The target was a bacterial protein annotated as Transporter.

Target sequence: MSYLVATVKQIESCENLHIVAFDYRGQTLRMMSLDLADAIAIGTKVKLTIKPSHIALAKNFEGELSCSNQLQTTIVSITNGELLSAIKLDFLGTLLESIVTLSSSQRMDLRVGEEIVALIKASELSIDEVIND

Starting nanobody, numbered sequentially along the chain: QVQLVESGGALVQPGGSLRLSCAASGFTVSKRDMRWYRQAPGKEREWVAGMSSDEGYPSYEDSVKGRFTISRDDARNTVYLQMNSLKPEDTAVYYCNVDIRRSYWGQGTQVTVSS

Predicted starting complex, target first:
Amino acid sequence: MSYLVATVKQIESCENLHIVAFDYRGQTLRMMSLDLADAIAIGTKVKLTIKPSHIALAKNFEGELSCSNQLQTTIVSITNGELLSAIKLDFLGTLLESIVTLSSSQRMDLRVGEEIVALIKASELSIDEVIND
Amino acid sequence: QVQLVESGGALVQPGGSLRLSCAASGFTVSKRDMRWYRQAPGKEREWVAGMSSDEGYPSYEDSVKGRFTISRDDARNTVYLQMNSLKPEDTAVYYCNVDIRRSYWGQGTQVTVSS
């Protein structure tokens, strides 16, 4: 699991569906929720969580992607298994992890130190806990 | 063609103020997350302030909070950094940044705070 501390900046609601926007160091992050806790309001600090298998990677692409979260990162390590590749990413000082297939990592020629875009759908980002300072 | 041009850097005395500008072209600043960085000689580039897209939510690095203000003029497609109560430690080249499939940077503008 990857974690990121962010601040709620906007909440849009239609019945029980909520689109929550967060700020992390000037980066907008978006989360889709069907059950948003009442304690979540604009200005609330939260610990966001993402499964490593839900982080896709893109490089050298043109056009538009539907993933609401497109994070500019740098690859800091790659660990290859028989079928999977674990990619550790530096995102604005926070460490994220993406798990892709080994064949995808090899096809993309992923290298440590390379800039790469991490892709996360709004439905795959979630709040782990509210942070009280 | 994405382009960022910083301006407004100068030599000022401690306690003084400056306003930096980042004129953007090739994209709409209100639709993108915009950030200011700075780099002092011999140091790594560091994040200073950001303004996220649409509603324009500002955020600041702890050492500049309360002294610096990021703002945006959507009609001029320009981002500003108002810098008050300047200290010698604020001496650096200041860069504007946007990430659109890759990172884009301006040429930088030099701020020097010295008596």
């Amino acid at each position: 699991m990857s974690y990121l501390v962010a601040t709620v900046k906007q909440i849009e609601s239609c019945e029980n569906l909520h689109i929550v926007a967060f700020d992390y160091r000037g980066q907008t992050l978006r989360m889709m929720s069907l059950d948003l806790a009442d304690a979540i309001a604009i200005g609330t600090k939260v610990k966001l969580t993402i499964k490593p298998s839900h982080i896709a990677l893109a490089k050298n692409f043109e056009g538009e992607l539907s993933c609401s979260n497109q994070l500019q990162t740098t690859i800091v390590s790659i660990t290859n298994g028989e079928l999977l590749s674990a990619i550790k990413l530096d995102f604005l000082g926070t460490l994220l992890e993406s798990i892709v297939t080994l064949s995808s990592s090899q096809r993309m020629d992923l290298r440590v130190g390379e800039e790469i875009v991490a892709l996360i759908k709004a439905s795959e980002l979630s709040i782990d806990e509210v942070i009280n300072d | 063609q994405v382009q960022l041009v910083e301006s407004g850097g100068a030599l000022v005395q401690p306690g003084g103020s400056l306003r930096l500008s980042c004129a953007a072209s090739g994209f709409t600043v209100s639709k993108r997350d915009m950030r200011w960085y700075r780099q002092a000689p011999g140091k790594e580039r560091e994040w200073v302030a950001g303004m996220s897209s649409d509603e324009g939510y500002p955020s600041y690095e702890d050492s500049v909070k309360g002294r610096f203000t990021i703002s945006r003029d959507d009609a001029r497609n320009t981002v500003y950094l108002q810098m008050n109560s300047l200290k010698p430690e604020d001496t650096a080249v200041y860069y504007c940044n946007v990430d659109i499939r890759r990172s884009y940077w301006g040429q930088g503008t030099q701020v020097t705070v010295s008596s």

Nothing was tested in an assay; all structures and effects on binding were computed predictions.

## Mutant 1: Y57W

Binder Tyr57, in CDR2, rested against the target's Lys9 and Asp23. Y57W was predicted to help binding and became the parent. Trp57 kept those contacts and reached target Thr7, Ile42 and Gly43, while binder Ser53 gained hydrogen bonds to target Lys9 and Thr28. The larger ring probably covered this surface more fully.

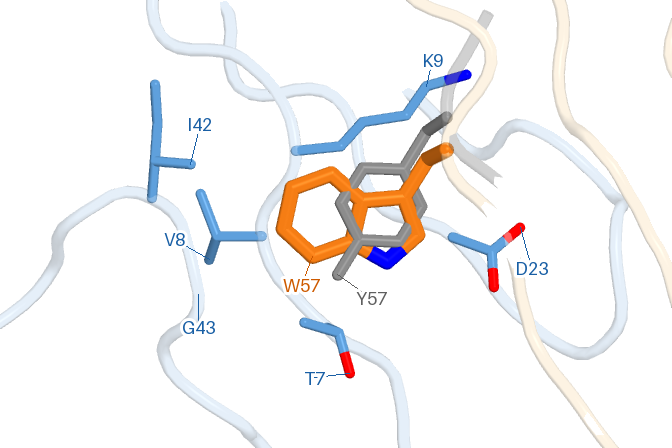
Y57W, with the old side chain gray, the new one orange, and target Thr7, Lys9, Asp23, Ile42 and Gly43 blue. The close-ups each come from a single predicted structure, whose polar contacts are dashed; a bond that most other predictions lack is treated as absent in the text.

## Mutant 2: D33W

Binder Asp33, in CDR1, lay against target Gly26, Gln27 and Thr28, hydrogen-bonding to Gln27 and to Thr28's side chain and backbone. Introducing D33W sharply lowered predicted affinity. The binder could no longer be placed reliably, perhaps because a bulky indole could neither fit there nor reproduce those bonds.

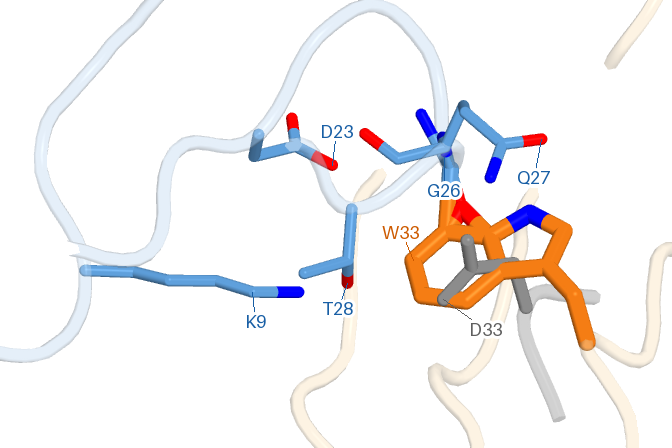
D33W beside target Gly26, Gln27 and Thr28.

## Mutant 3: E55L

Binder Glu55, in CDR2, only grazed target Gln10. E55L weakened modelled affinity. Leucine made marginal contact with target Lys9 and Gln10. Despite gains elsewhere, binder Ser53 lost its hydrogen bonds and Trp57 lost target Thr7, suggesting that a hydrophobic residue here unsettled the loop.

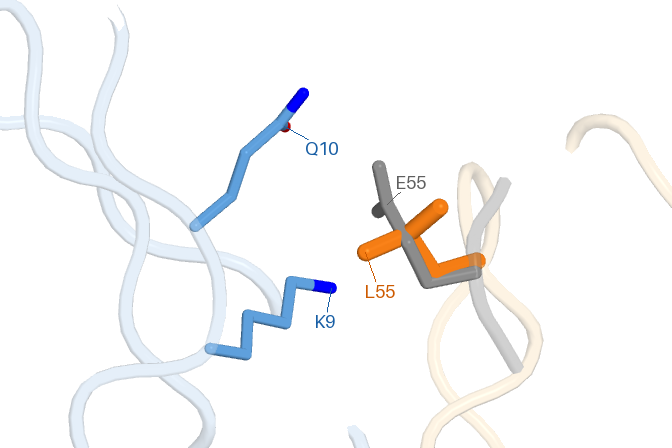
E55L beside target Lys9 and Gln10.

## Mutant 4: D33N

D33N removed the charge from the binder aspartate that bonded to target Gln27 and Thr28. This mutant was predicted to be a far worse binder than the parent. Asn33 bonded to target Gln27 and the Gly26 backbone but lost Thr28, and binder Arg35 and Trp47 lost their bonds to the target backbone. Since the size hardly changed, the network probably needed the carboxylate's acceptor oxygens.

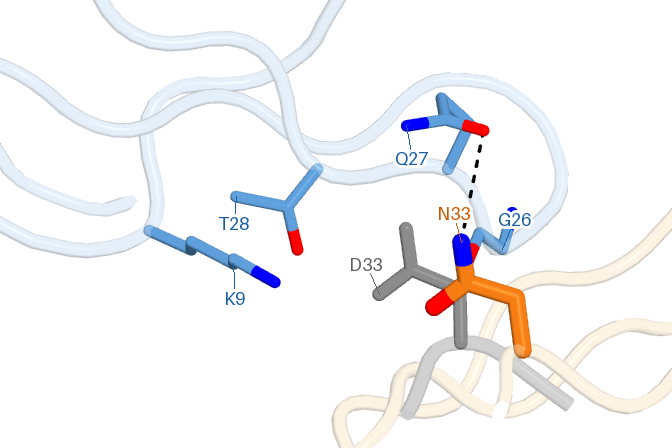
D33N with target Lys9, Gly26, Gln27 and Thr28.

## Mutant 5: R101Y

Binder Arg101, in CDR3, leaned on target Phe61. With R101Y, computed binding deteriorated versus the parent. Tyrosine instead met target Glu62 and Gly63, bonding to the latter's backbone. That apparently did not compensate for losing Phe61, an aromatic residue of the kind that often suits arginine.

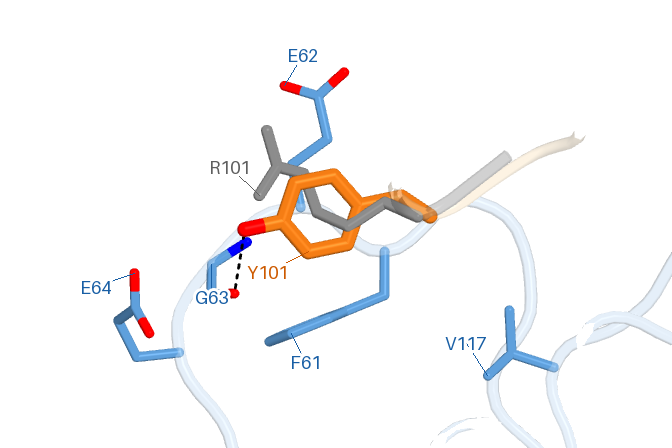
R101Y near target Phe61, Glu62 and Gly63.

## Mutant 6: G50L

Binder Gly50, in CDR2, made only faint contact with target Gly26. G50L badly hurt predicted binding, and no dependable arrangement of the complex emerged. There was probably no room for leucine so close to the target's loop.

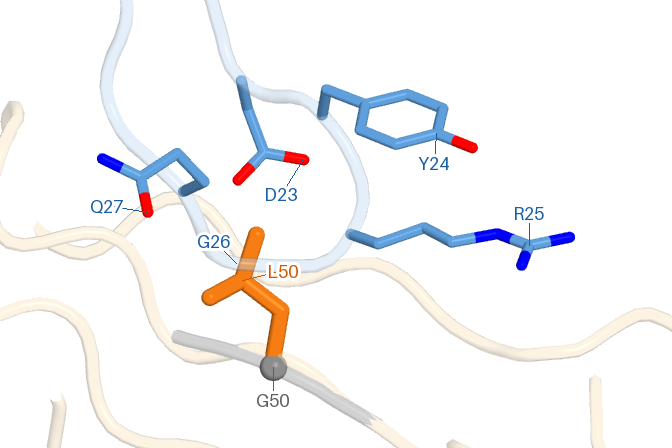
G50L laid onto the parent's pose, with target Asp23 through Gln27.

## Mutant 7: S103N

Binder Ser103, in CDR3, brushed target Gln72 and Glu115. Introducing S103N greatly lowered expected affinity. Asparagine settled against Gln72, but the binder lost Asp33's bond to target Gln27, Arg35's bond to target Gly26 and Arg101's contact with target Phe61. Both arginines found other partners, so the cost may have come from a wider shift of the interface.

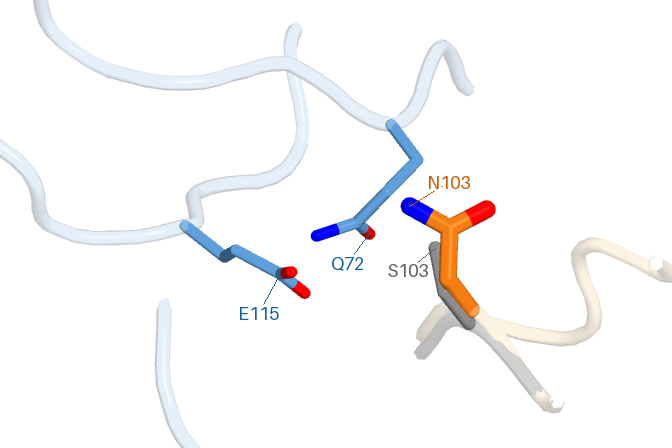
S103N beside target Gln72 and Glu115.

## Mutant 8: S59T

Binder Ser59, in CDR2, hydrogen-bonded to target Asp23 and the Gly26 backbone. S59T severely weakened predicted affinity and left the binder's placement uncertain. Threonine retained a hydroxyl, so its branching methyl group may have crowded the site or turned that hydroxyl away.

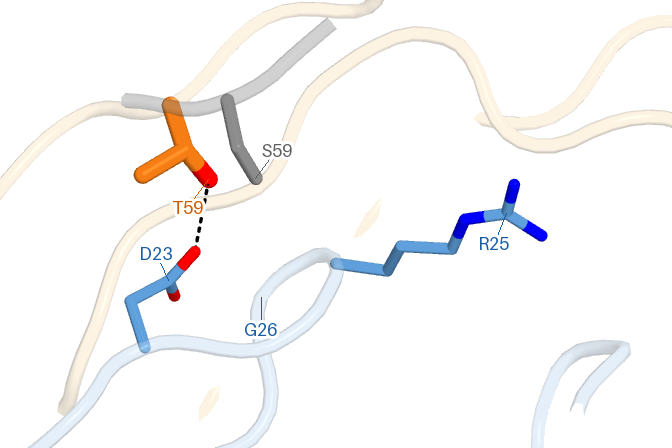
S59T with target Asp23, Arg25 and Gly26.

## Mutant 9: D33L

D33L put a nonpolar side chain where binder Asp33 bonded to target Gln27 and Thr28. The mutant was modelled as a much worse binder than the parent, with no trustworthy bound structure. Leucine roughly matched aspartate's shape but offered no side-chain hydrogen bonds, again suggesting that polar chemistry mattered here.

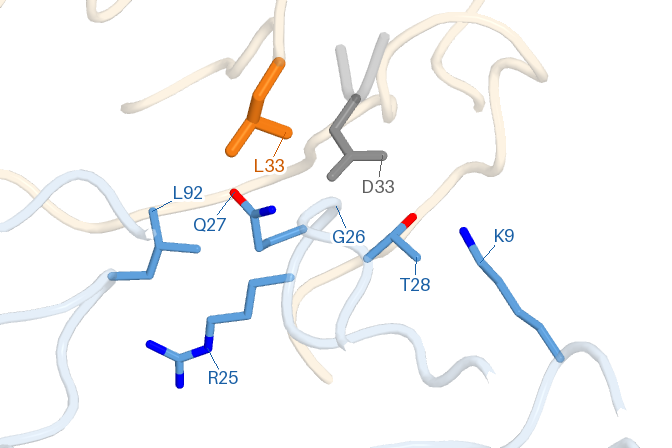
D33L near target Gly26, Gln27 and Thr28.

## Mutant 10: D99E

Binder Asp99, in CDR3, sat against target Gln72. With D99E, predicted binding fell far below the parent's, and the complex could not be modelled with confidence. The charge was unchanged, which pointed to the extra length, although the Gln72 contact alone did not explain so large a loss.

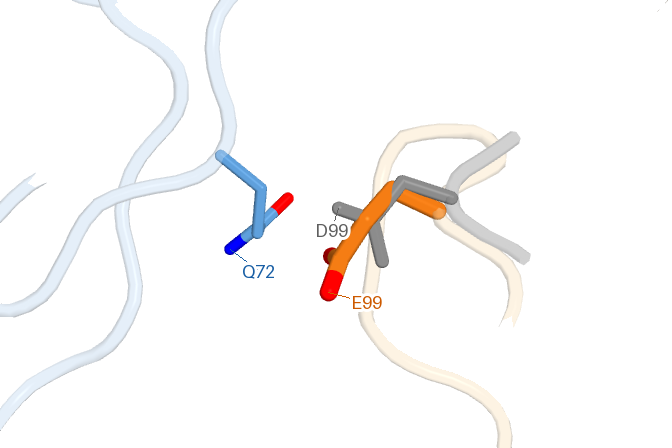
D99E beside target Gln72.

## Mutant 11: S59M

S59M removed the binder hydroxyl that bonded to target Asp23 and Gly26. The replacement hurt computed binding greatly, and no reliable binding mode was found. Methionine was probably too long and too nonpolar for this spot beside the target backbone.

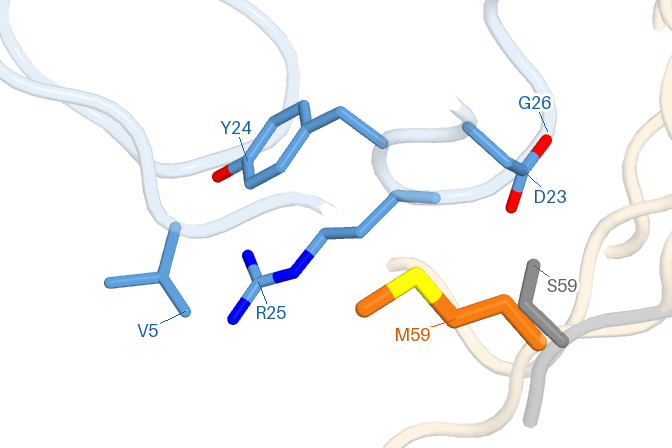
S59M with target Val5 and Asp23 through Gly26.

## Mutant 12: W57Q

Binder Trp57 covered target Thr7, Lys9, Asp23, Ile42 and Gly43. Introducing W57Q lowered predicted affinity steeply and left the bound position unresolved. With tryptophan also ahead of tyrosine, the patch seemed to favor a broad aromatic face, which flexible glutamine could not supply.

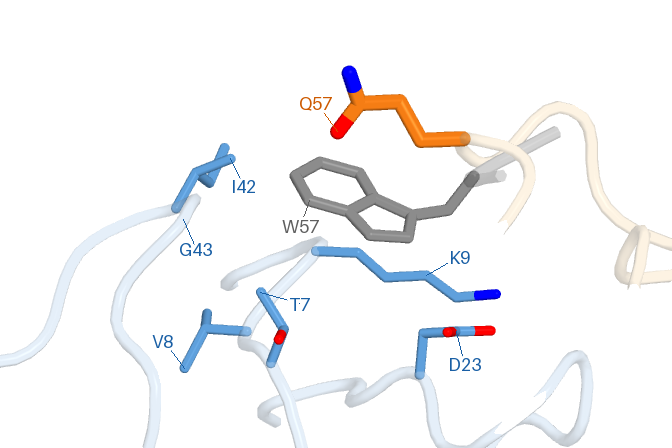
W57Q with target Thr7, Lys9, Asp23, Ile42 and Gly43.

## Mutant 13: D54S

Binder Asp54, in CDR2, had formed a salt bridge with target Arg30 in the starting design but only skimmed it in the parent. D54S weakened expected affinity. Serine lightly touched target Thr28 and Arg30, while binder Ser53 lost its hydrogen bonds and Trp57 lost target Thr7. Attraction to Arg30 may have helped hold the loop in place.

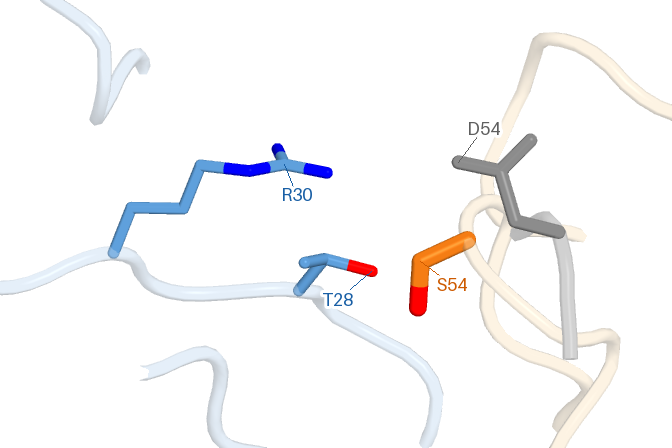
D54S beside target Thr28 and Arg30.

## Mutant 14: R101E

R101E reversed the charge of the binder residue lying against target Phe61. This mutant was a worse predicted binder than the parent. Glutamate left Phe61 and scarcely reached target Gln72; binder Ser53 lost its bonds, and Asp33 lost its bond to target Gln27. As with tyrosine, giving up Phe61 was a plausible cause.

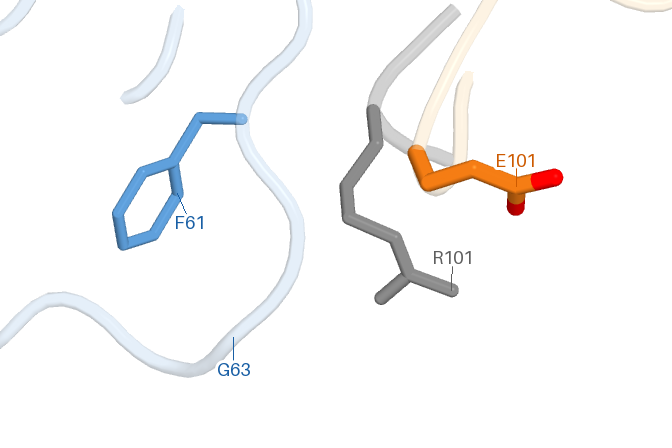
R101E near target Phe61 and Gly63.

## Mutant 15: R35K

Binder Arg35, in CDR1, hydrogen-bonded to the backbone of target Gly26. With R35K, modelled binding improved over the parent, and the replacement was carried forward. Lysine bonded to target Gln27 and nestled against it and Leu92. Binder Trp47 also reached Leu92 and binder Ser52 met Gly26, although binder Ser59 lost its bond to target Asp23. The slimmer side chain probably let the surfaces fit more closely.

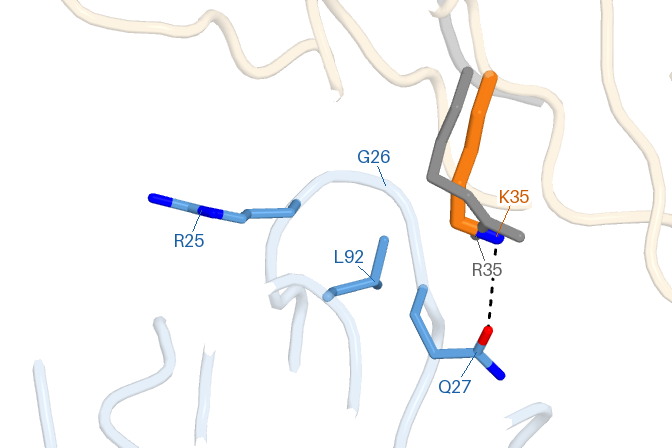
R35K with target Arg25, Gly26, Gln27 and Leu92.

## Mutant 16: S59D

In the Y57W+R35K parent, binder Ser59 bonded only to the backbone of target Gly26. S59D helped predicted binding and was kept. Aspartate lay against target Arg25 and bonded to its backbone, and binder Glu55 gained a bond to target Gln10. These gains, perhaps aided by Arg25's positive charge, apparently outweighed repulsion from nearby target Asp23. Unlike threonine and methionine, aspartate was tried only with R35K present, so its benefit may have depended on that replacement.

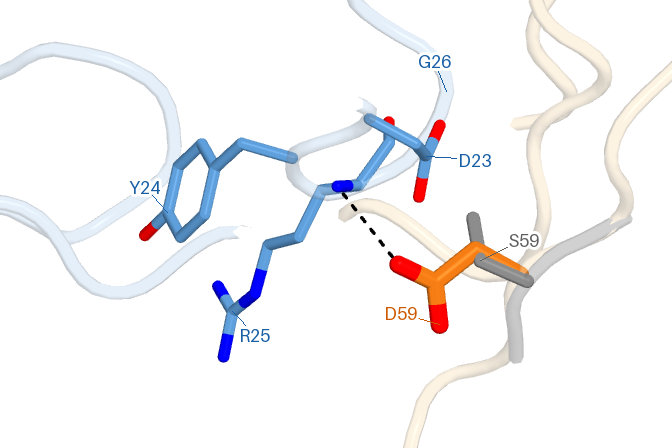
S59D with target Asp23, Tyr24, Arg25 and Gly26.

## What the predictions favored

The best design was Y57W+R35K+S59D, predicted to bind far better than the starting nanobody, with a confidently modelled interface.

Final sequence: QVQLVESGGALVQPGGSLRLSCAASGFTVSKRDMKWYRQAPGKEREWVAGMSSDEGWPDYEDSVKGRFTISRDDARNTVYLQMNSLKPEDTAVYYCNVDIRRSYWGQGTQVTVSS

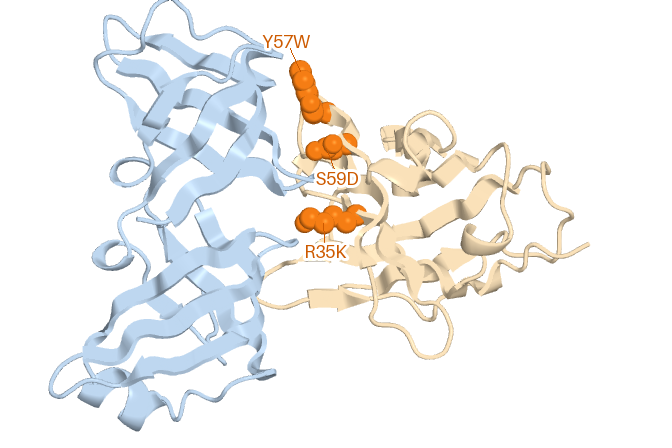
The whole final complex, with the target pale blue, the binder pale orange and the side chains that differ from the start as orange spheres.

The predictions favored a close, polar fit around the target's Arg25 to Thr28 stretch. Binder position 33 needed aspartate, for which even asparagine was a poor substitute. Lysine suited position 35 better than arginine and joined framework Trp47 against target Leu92. Position 59 favored a short polar side chain, serine or, alongside Lys35, preferably aspartate.

Beside that core, the models favored a large aromatic residue at binder position 57, with tryptophan spanning target Thr7, Lys9, Asp23 and Ile42. The neighboring CDR2 residues supplied polar contacts: Ser52 and Ser53 bonded to target Lys9, and acidic Asp54 and Glu55 paired with target Arg30 and Gln10, respectively. In CDR3, the predictions favored keeping Asp99 against target Gln72, Arg101 against target Phe61, and a small serine at 103.

The binder changes to avoid, by these predictions, were bulk at position 50, hydrophobic residues at 33, 55 or 59, and loss of the ring at 57 or the charge at 54. Chemical similarity was no guarantee of safety, since D33N, S59T, D99E and S103N all carried large predicted costs.